Engineer: The target is a repressor from Xylella fastidiosa, with this sequence: MLTGEQLGRAIKQAMQLKGVTPTKMAKHFSVKAPSVYGWIKEGRISKEKLPSLWSYFSDVVGPTHWGLEAWPSGGIPAPPIKGTDITEAYHAASAATRAAVDLLLLPARQRALVLSAAPPALAGGVDLIEQYAQAAQEIRKRA

The starting minibinder is: GRRPGETEAEARRRERREQVTLFLFAQLGKILARLLARYRDPASGMSREDFMLELIGISAAIPANVDATMDQLRALPDQ

The predicted pose of the binder on its target:
């Protein structure tokens, strides 16, 4: 994960790619313009703001731009060995993984009800889950 | 906002994890779109079973990537 002047350069580069000024960033993040100049020059941004910063620039840069470890470079994980029992793979997964799979496989209406009760911070994830649920529904129709 | 019975530190950690989760879903959407396009392509030869196993694999990666990112954030100095 980038820090200091390396983070500052990464922020400046992302701003150039997105075409935004320090003033526009200050308005978006509800801070004063001198704060943004400190982010660009020295990477002086609170770690509480880092996820919002990454999301703000996600239209122009990916996780590797920010030095995030072990991110797939836009690749799909290698498929499991042929013959793997789907039921065994599911039950061998962690409880968190099983919950994520269950949510992603719900019909869109049921998933929307579950997600409507969730915190607003997950709003951007709703679109991803709905696209995934569409794929799962198509698989089920072809079975 | 802070939930009942939750400390301020707990609320901030939960909100930070939610923001990281939101970011990761946005990135994984690109991966999911490619997987879906491959499955829909008749020339790919991808079976329903192979698609479901890749789906499980991608879904298993979500919590691990959230945890790794939260660990990296925790290691940063407070500034």
């Amino acid at each position: 994960m980038l820090t200091g002047e390396q983070l500052g350069r990464a922020i400046k580069q992302a701003m150039q790619l997105k075409g935004v000024t320090p003033t526009k960033m200050a308005k978006h993040f509800s801070v004063k313009a001198p704060s943004v100049y400190g982010w660009i020059k020295e990477g002086r941004i609170s770690k509480e703001k880092l996820p919002s910063l990454w999301s703000y620039f996600s239209d122009v840069v990916g996780p590797t731009h920010w030095g995030l470890e072990a991110w797939p470079s836009g690749g799909i994980p290698a498929p499991p060995i042929k013959g793997t029992d789907i039921t065994e793979a599911y039950h061998a997964a962690s409880a968190a993984t099983r919950a994520a799979v269950d949510l992603l496989l719900l019909p869109a209406r049921q998933r929307a009800l579950v997600l409507s009760a969730a915190p607003p911070a997950l709003a951007g994830g709703v679109d991803l889950i709905e696209q995934y649920a569409q794929a799962a529904q198509e698989i089920r129709k072809r079975a | 906002g802070r939930r009942p019975g939750e400390t301020e530190a707990e609320a901030r950690r939960r909100e930070r994890r939610e923001q990281v989760t939101l970011f990761l879903f946005a990135q994984l959407g690109k991966i999911l779109a490619r997987l879906l396009a491959r499955y829909r392509d008749p020339a790919s030869g991808m079976s329903r079973e192979d698609f479901m196993l890749e789906l499980i694999g991608i879904s298993a990666a979500i919590p691990a990537n959230v945890d790794a990112t939260m660990d990296q954030l925790r290691a940063l100095p407070d500034q």

Analyst: Every structure and change in binding discussed here is predicted, not measured.

Engineer: Would the binder substitutions p.Arg16Leu, p.Phe23Trp and p.Ile62Phe together disrupt binding?

Analyst: No, they enhance predicted binding. In the binder's first helix, Leu16 gives up arginine's salt bridge to target Glu48 but still rests against it and adds Pro51. Trp23 puts a larger ring against the same target patch of Trp54, Ser55, Pro63 and Leu68. In the second helix, Phe62 reaches target Trp71, where isoleucine has no steady contact. More buried nonpolar surface may explain the gain, though no substitution earns the credit alone. This variant becomes the reference.

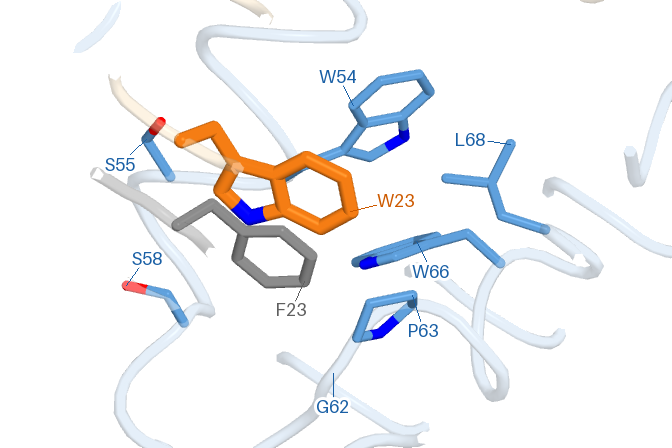
The p.Phe23Trp site, with the old side chain gray, the new one orange and target residues, including Trp54, Pro63 and Leu68, blue. These views use one predicted model apiece and draw its polar contacts as dashes; the text goes by what most predictions agree on, which may be fewer bonds.

Engineer: Comment on whether combining p.Trp23Leu, p.Asp50Phe and p.Ser59Ile favours or disfavours binding.

Analyst: It strongly disfavours predicted binding, and no reliable pose emerges. Binder Asp50 and Ser59 only graze the target, so losing the well-packed Trp23 ring is a suspect, but their bulkier replacements could also interfere.

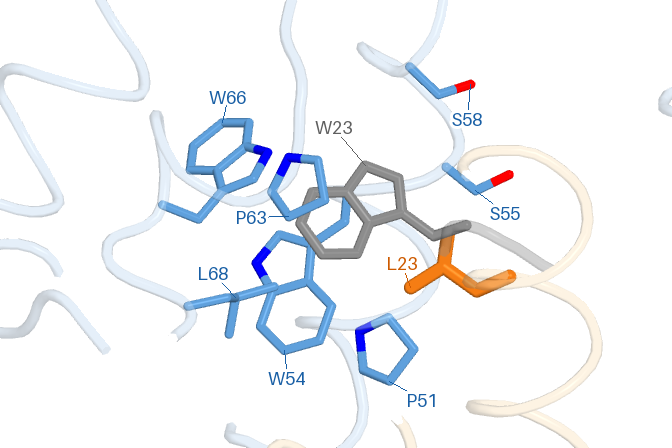
The p.Trp23Leu site with target Trp54, Pro63 and Leu68.

Engineer: Can I order p.Glu49Val, p.Glu54Gln and p.Phe62Ile together without worrying about losing binding?

Analyst: Yes, binding is expected to hold steady. Binder Val49 and Gln54 keep the glutamates' contacts with target Ile86 and Pro79, respectively, suggesting that neither needs a charge. Ile62 only brushes target Trp71, so the ring at binder position 62 looks dispensable in this combination. The reference stays.

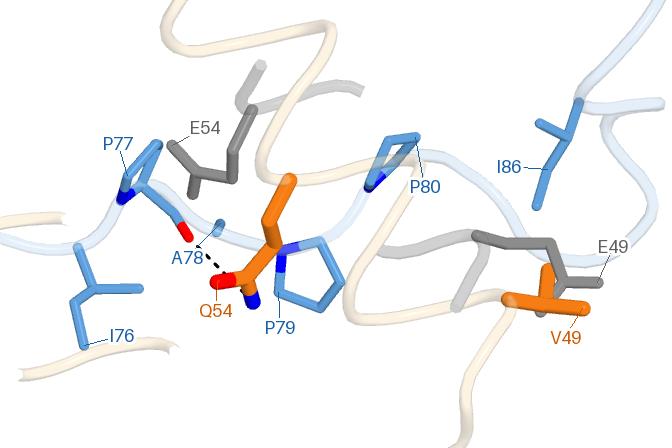
The p.Glu54Gln and p.Glu49Val sites with target Pro79 and Ile86.

Engineer: Would p.Leu16Phe, p.Arg34Glu and p.Met52Arg together disrupt binding?

Analyst: Yes, predicted binding is severely disrupted, and the binder cannot be placed with confidence. Binder Met52 lies against target Ile86 and Leu105, a greasy setting that probably suits arginine poorly. The added bulk near target Glu48 and Pro51, or the charge reversal at binder position 34, could contribute too.

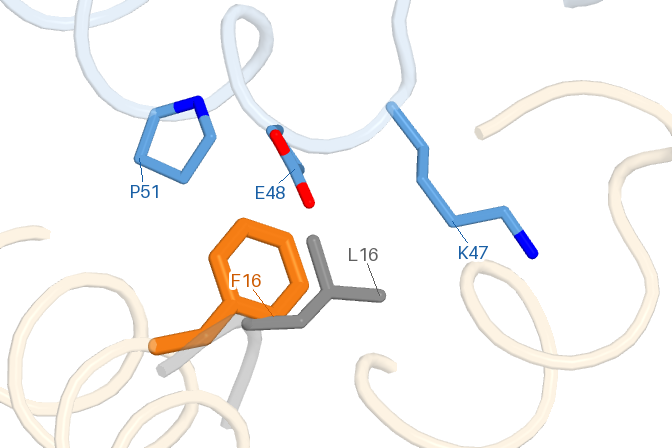
The p.Leu16Phe site with target Lys47, Glu48 and Pro51.

Engineer: Does combining p.Asp50Glu, p.Ile58Leu and p.Phe62Arg favour or disfavour binding?

Analyst: It strongly disfavours modelled binding, leaving no dependable pose. The first two are conservative changes at light contacts. I suspect the third, which puts a charge where binder Phe62 meets target Trp71, but this variant cannot separate them.

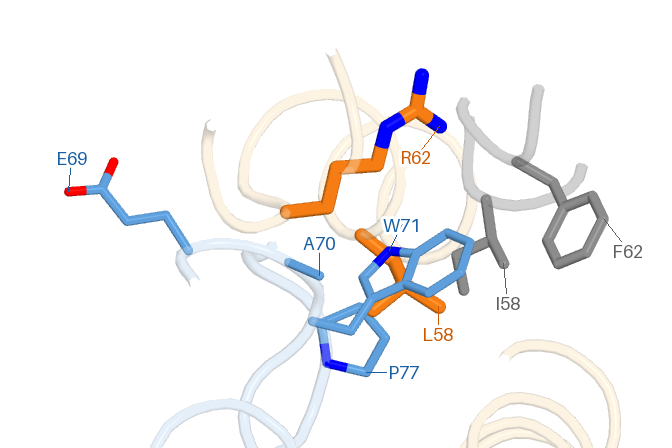
The p.Phe62Arg and p.Ile58Leu substitutions laid onto the reference pose, with target Trp71 and Pro77.

Engineer: Can I order p.Gly29Glu without losing binding?

Analyst: Yes, binding is predicted to improve. Glycine at this first-helix position makes no steady contact, whereas glutamate forms a salt bridge with target Arg111. Binder Glu18 and Leu22 also settle against target Leu128, and binder Phe25 trades target Tyr132 for Ile129. Charge pairing probably helps, as may a steadier helix. This is the new reference.

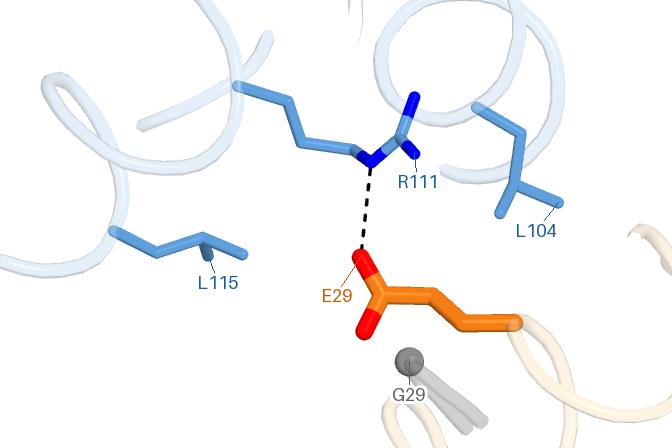
The p.Gly29Glu site with target Leu104, Arg111 and Leu115.

Engineer: Would p.Glu49Gly disrupt binding?

Analyst: Yes, predicted binding weakens. Without a side chain, this second-helix position nearly loses touch with target Ile86. The pose shifts, and binder Glu29 loses its salt bridge to target Arg111. Since valine is tolerated here in combination, packing seems to matter more than charge.

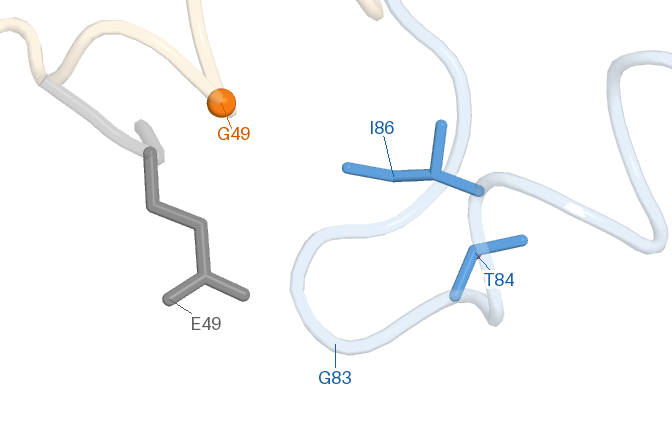
The p.Glu49Gly site with target Thr84 and Ile86.

Engineer: Comment on whether p.Phe62Asp favours or disfavours binding.

Analyst: It strongly disfavours predicted binding, with no trustworthy pose. Binder Phe62 sits against target Trp71 and Ile129, where burying a carboxylate is probably costly. That fits the earlier combinations, in which isoleucine is tolerated and arginine accompanies a large loss.

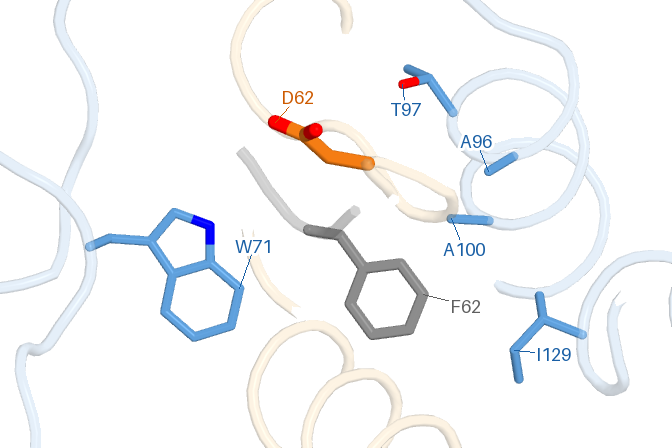
The p.Phe62Asp substitution laid onto the reference pose, with target Trp71 and Ile129.

Engineer: Can I order p.Ser59Gln without worrying about binding?

Analyst: No, binding is expected to drop. This second-helix serine skims target Thr97, Ala100, Val101 and Leu104. Glutamine presses against Thr97, but the binder's first helix loses contact with target Leu128 and Leu103. There may be too little room for a longer side chain.

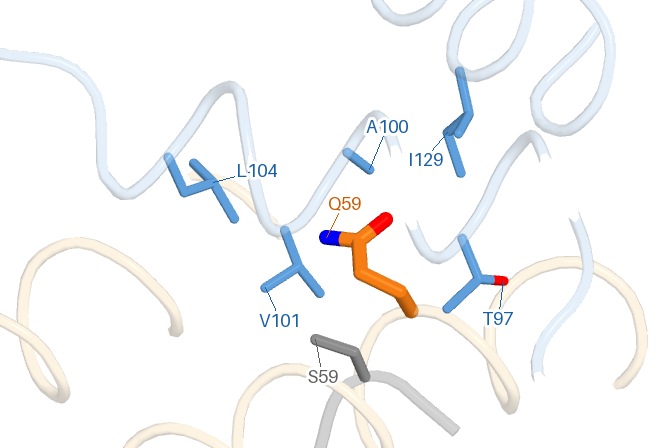
The p.Ser59Gln site with target Thr97, Ala100, Val101 and Leu104.

Engineer: Would p.Leu55Ile disrupt binding?

Analyst: Yes, modelled binding falls. From the second helix, leucine reaches target Leu104 and Leu105, while isoleucine keeps only Leu104. Both are hydrophobic, so branching closer to the backbone probably spoils the fit.

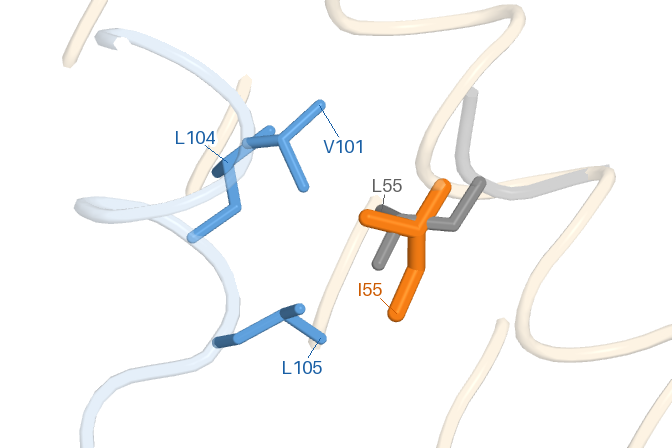
The p.Leu55Ile site with target Leu104 and Leu105.

Engineer: Does p.Leu76Glu favour or disfavour binding?

Analyst: It strongly disfavours predicted binding. In the binder's terminal loop, Leu76 nestles against target Met1 and Lys47, with a backbone hydrogen bond to the latter. Glutamate lies against target Met1 and Thr3 instead, and the pose shifts. Despite the nearby lysine, this site apparently prefers nonpolar packing.

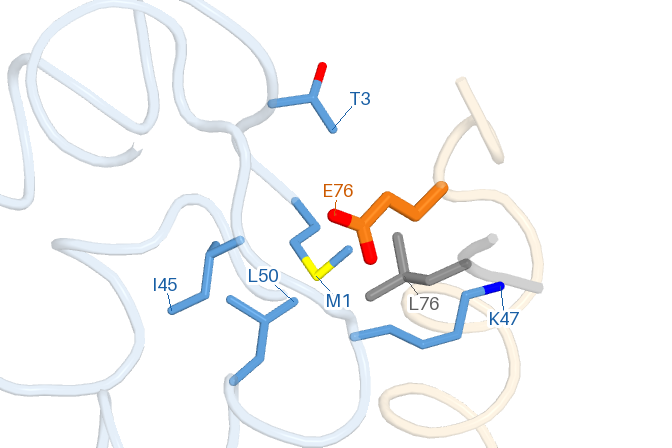
The p.Leu76Glu site with target Met1, Thr3 and Lys47.

Engineer: Can I order p.Pro4Phe, p.Gln19His and p.Val20Tyr together without losing binding?

Analyst: No, predicted binding drops sharply, and the pose is uncertain. Binder Gln19 and Val20 both meet target Pro51, and the glutamine hydrogen-bonds to target Ser52. Rings may crowd that spot. Binder Pro4 has no steady contact, though its replacement cannot be ruled out.

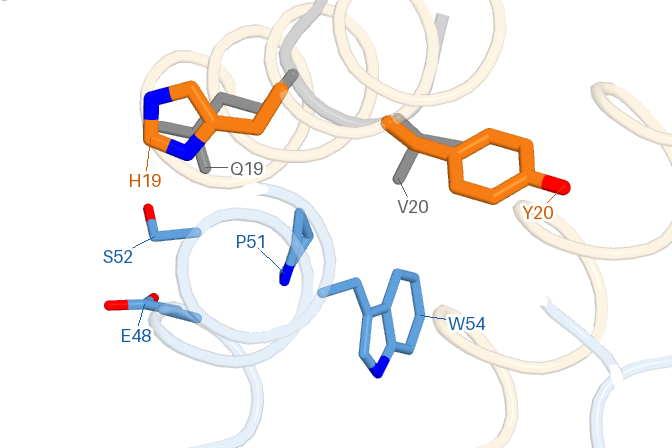
The p.Gln19His and p.Val20Tyr substitutions laid onto the reference pose, with target Pro51 and Ser52.

Engineer: Would p.Leu32Ala disrupt binding?

Analyst: No, it greatly enhances predicted binding. Alanine keeps this first-helix position's contact with target Leu104. Binder Glu29 now also packs against target Leu104 and Arg111, and binder Trp23 reaches target Trp66. The smaller side chain may let the helix seat more closely. This variant becomes the reference.

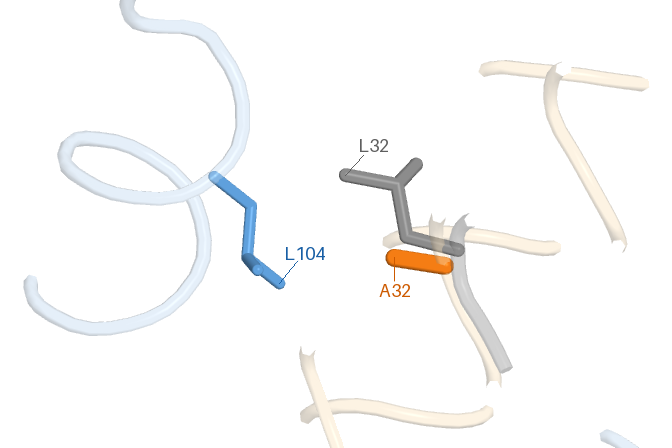
The p.Leu32Ala site with target Leu104.

Engineer: Comment on whether p.Ser59Leu favours or disfavours binding.

Analyst: It strongly disfavours modelled binding. Leucine engages target Ala100, Val101 and Leu104, which serine only skims, but the pose shifts and binder Glu18 and Leu22 leave target Leu128. As with glutamine, local bulk seems to cost contacts elsewhere.

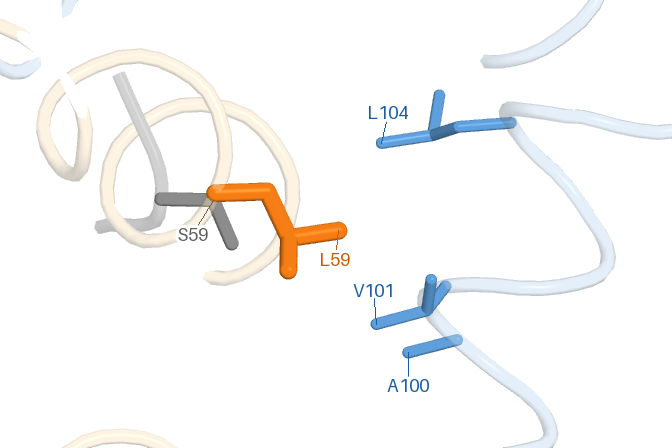
The p.Ser59Leu site with target Ala100, Val101 and Leu104, the old binder laid onto the new pose.

Engineer: Can I order p.Ile58Leu without worrying about losing binding?

Analyst: Yes, predicted binding holds steady. This second-helix position loses its packing against target Pro77 but keeps its backbone hydrogen bond to target Trp71, which either side chain allows. The reference is unchanged.

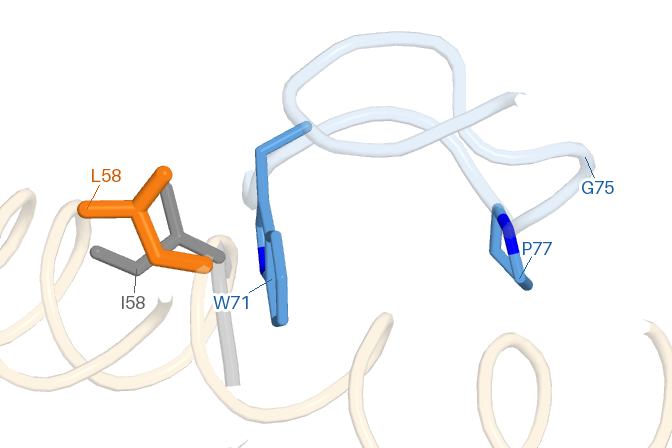
The p.Ile58Leu site with target Trp71 and Pro77.

Engineer: Would p.Asp78Ser disrupt binding?

Analyst: No, modelled binding looks undisturbed. The binder's tail loses its salt bridge to target Lys47, as does binder Arg12 to target Glu48, while binder Gln19 gains a hydrogen bond to target Ser52. Those bridges may contribute little, or the new bond may compensate. The reference stays.

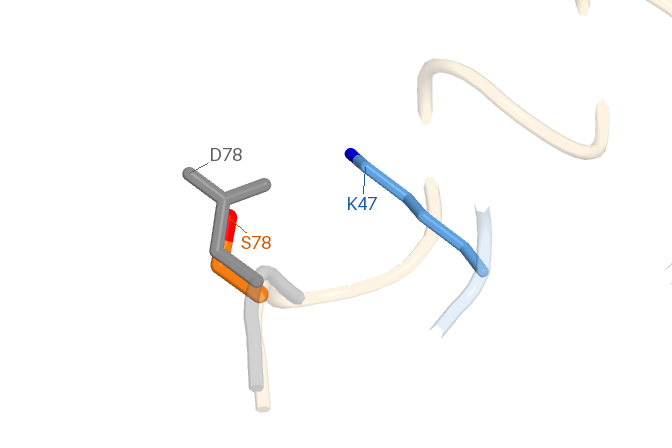
The p.Asp78Ser site with target Lys47.

Engineer: Does combining p.Phe25Leu, p.Glu29Asp and p.Pro63Ile favour or disfavour binding?

Analyst: It strongly disfavours predicted binding. Binder Leu25 keeps target Leu115 and Ile129 but loses the ring's contacts with Ala100, Leu103, Leu104 and Arg111. Binder Asp29 retains the salt bridge without glutamate's packing, while binder Ile63 adds target Thr97 to Ala96. Thinner packing from the shortened side chains is a plausible cause, though none is isolated.

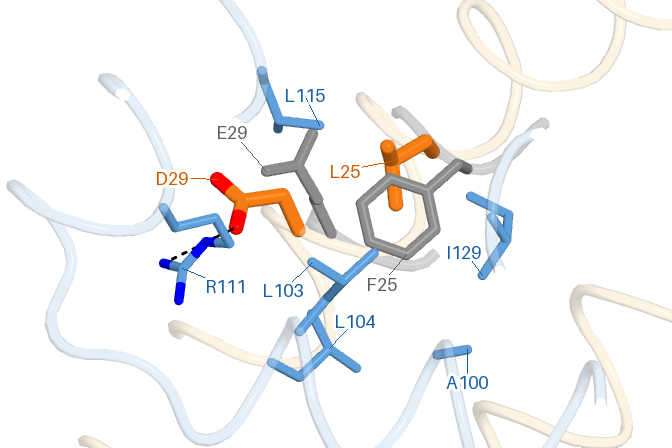
The p.Phe25Leu and p.Glu29Asp sites with target Leu104, Arg111, Leu115 and Ile129.

Engineer: Can I order p.Gly57Leu without losing binding?

Analyst: Yes, binding is expected to stay about level. Leucine reaches from the second helix to target Pro77, where glycine has no steady contact. The contacts do not explain why this brings no gain, and it is not carried forward.

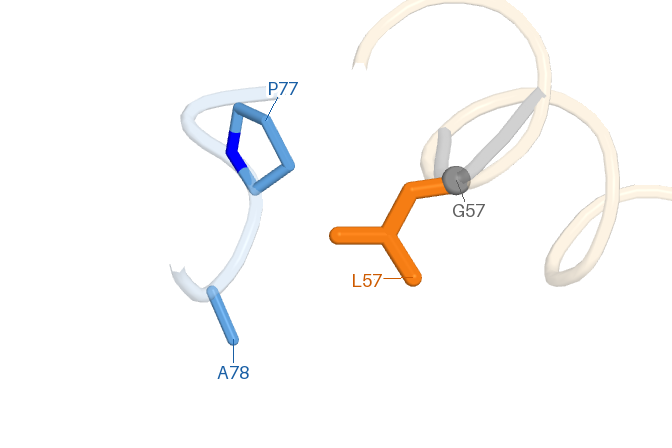
The p.Gly57Leu site with target Pro77 and Ala78.

Engineer: Would p.Ile31Val disrupt binding?

Analyst: No, predicted binding looks undisturbed. Like isoleucine, valine reaches target Trp71 from the first helix, so the extra carbon seems unnecessary. The reference stays.

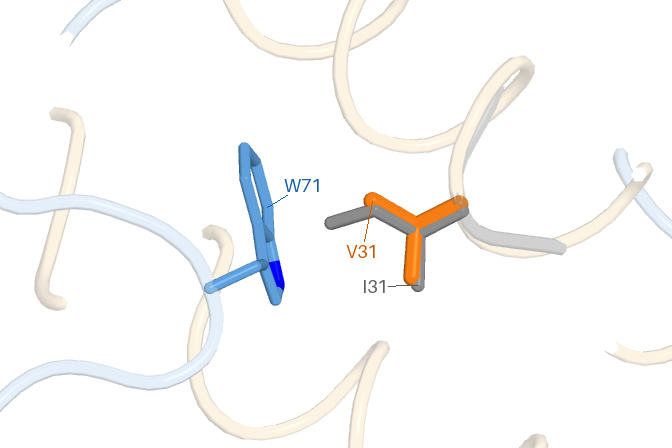
The p.Ile31Val site with target Trp71.

Engineer: Which design is best overall?

Analyst: The reference carrying p.Arg16Leu, p.Phe23Trp, p.Gly29Glu, p.Leu32Ala and p.Ile62Phe, which is predicted to bind far better than the start: GRRPGETEAEARRRELREQVTLWLFAQLEKIAARLLARYRDPASGMSREDFMLELIGISAAFPANVDATMDQLRALPDQ

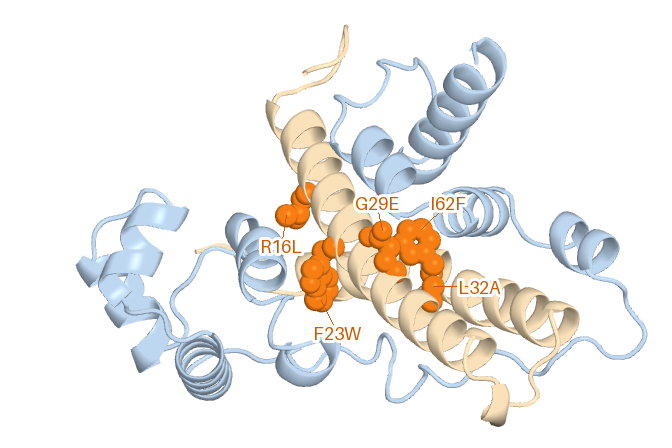
The whole final complex, with the target pale blue, the binder pale orange and side chains that differ from the start as orange spheres.

Engineer: What does this target want from a binder?

Analyst: The predictions favour well-fitted nonpolar packing. Single substitutions support binder Leu55 against target Leu104 and Leu105, binder Leu76 against target Met1 and Lys47, and a hydrophobic residue at binder position 62 beside target Trp71. Binder Trp23 and Phe25 make broad aromatic contacts around target Trp54 and Leu104, respectively, though their support comes only from combinations. Binder position 29 suits a glutamate paired with target Arg111, and binder position 49 a side chain that reaches target Ile86.

They also favour keeping the binder small where it approaches target Leu104, with alanine at 32 and serine at 59. They argue against bulk at those binder positions, isoleucine at 55, glycine at 49, charge at 62 and an acidic side chain at 76.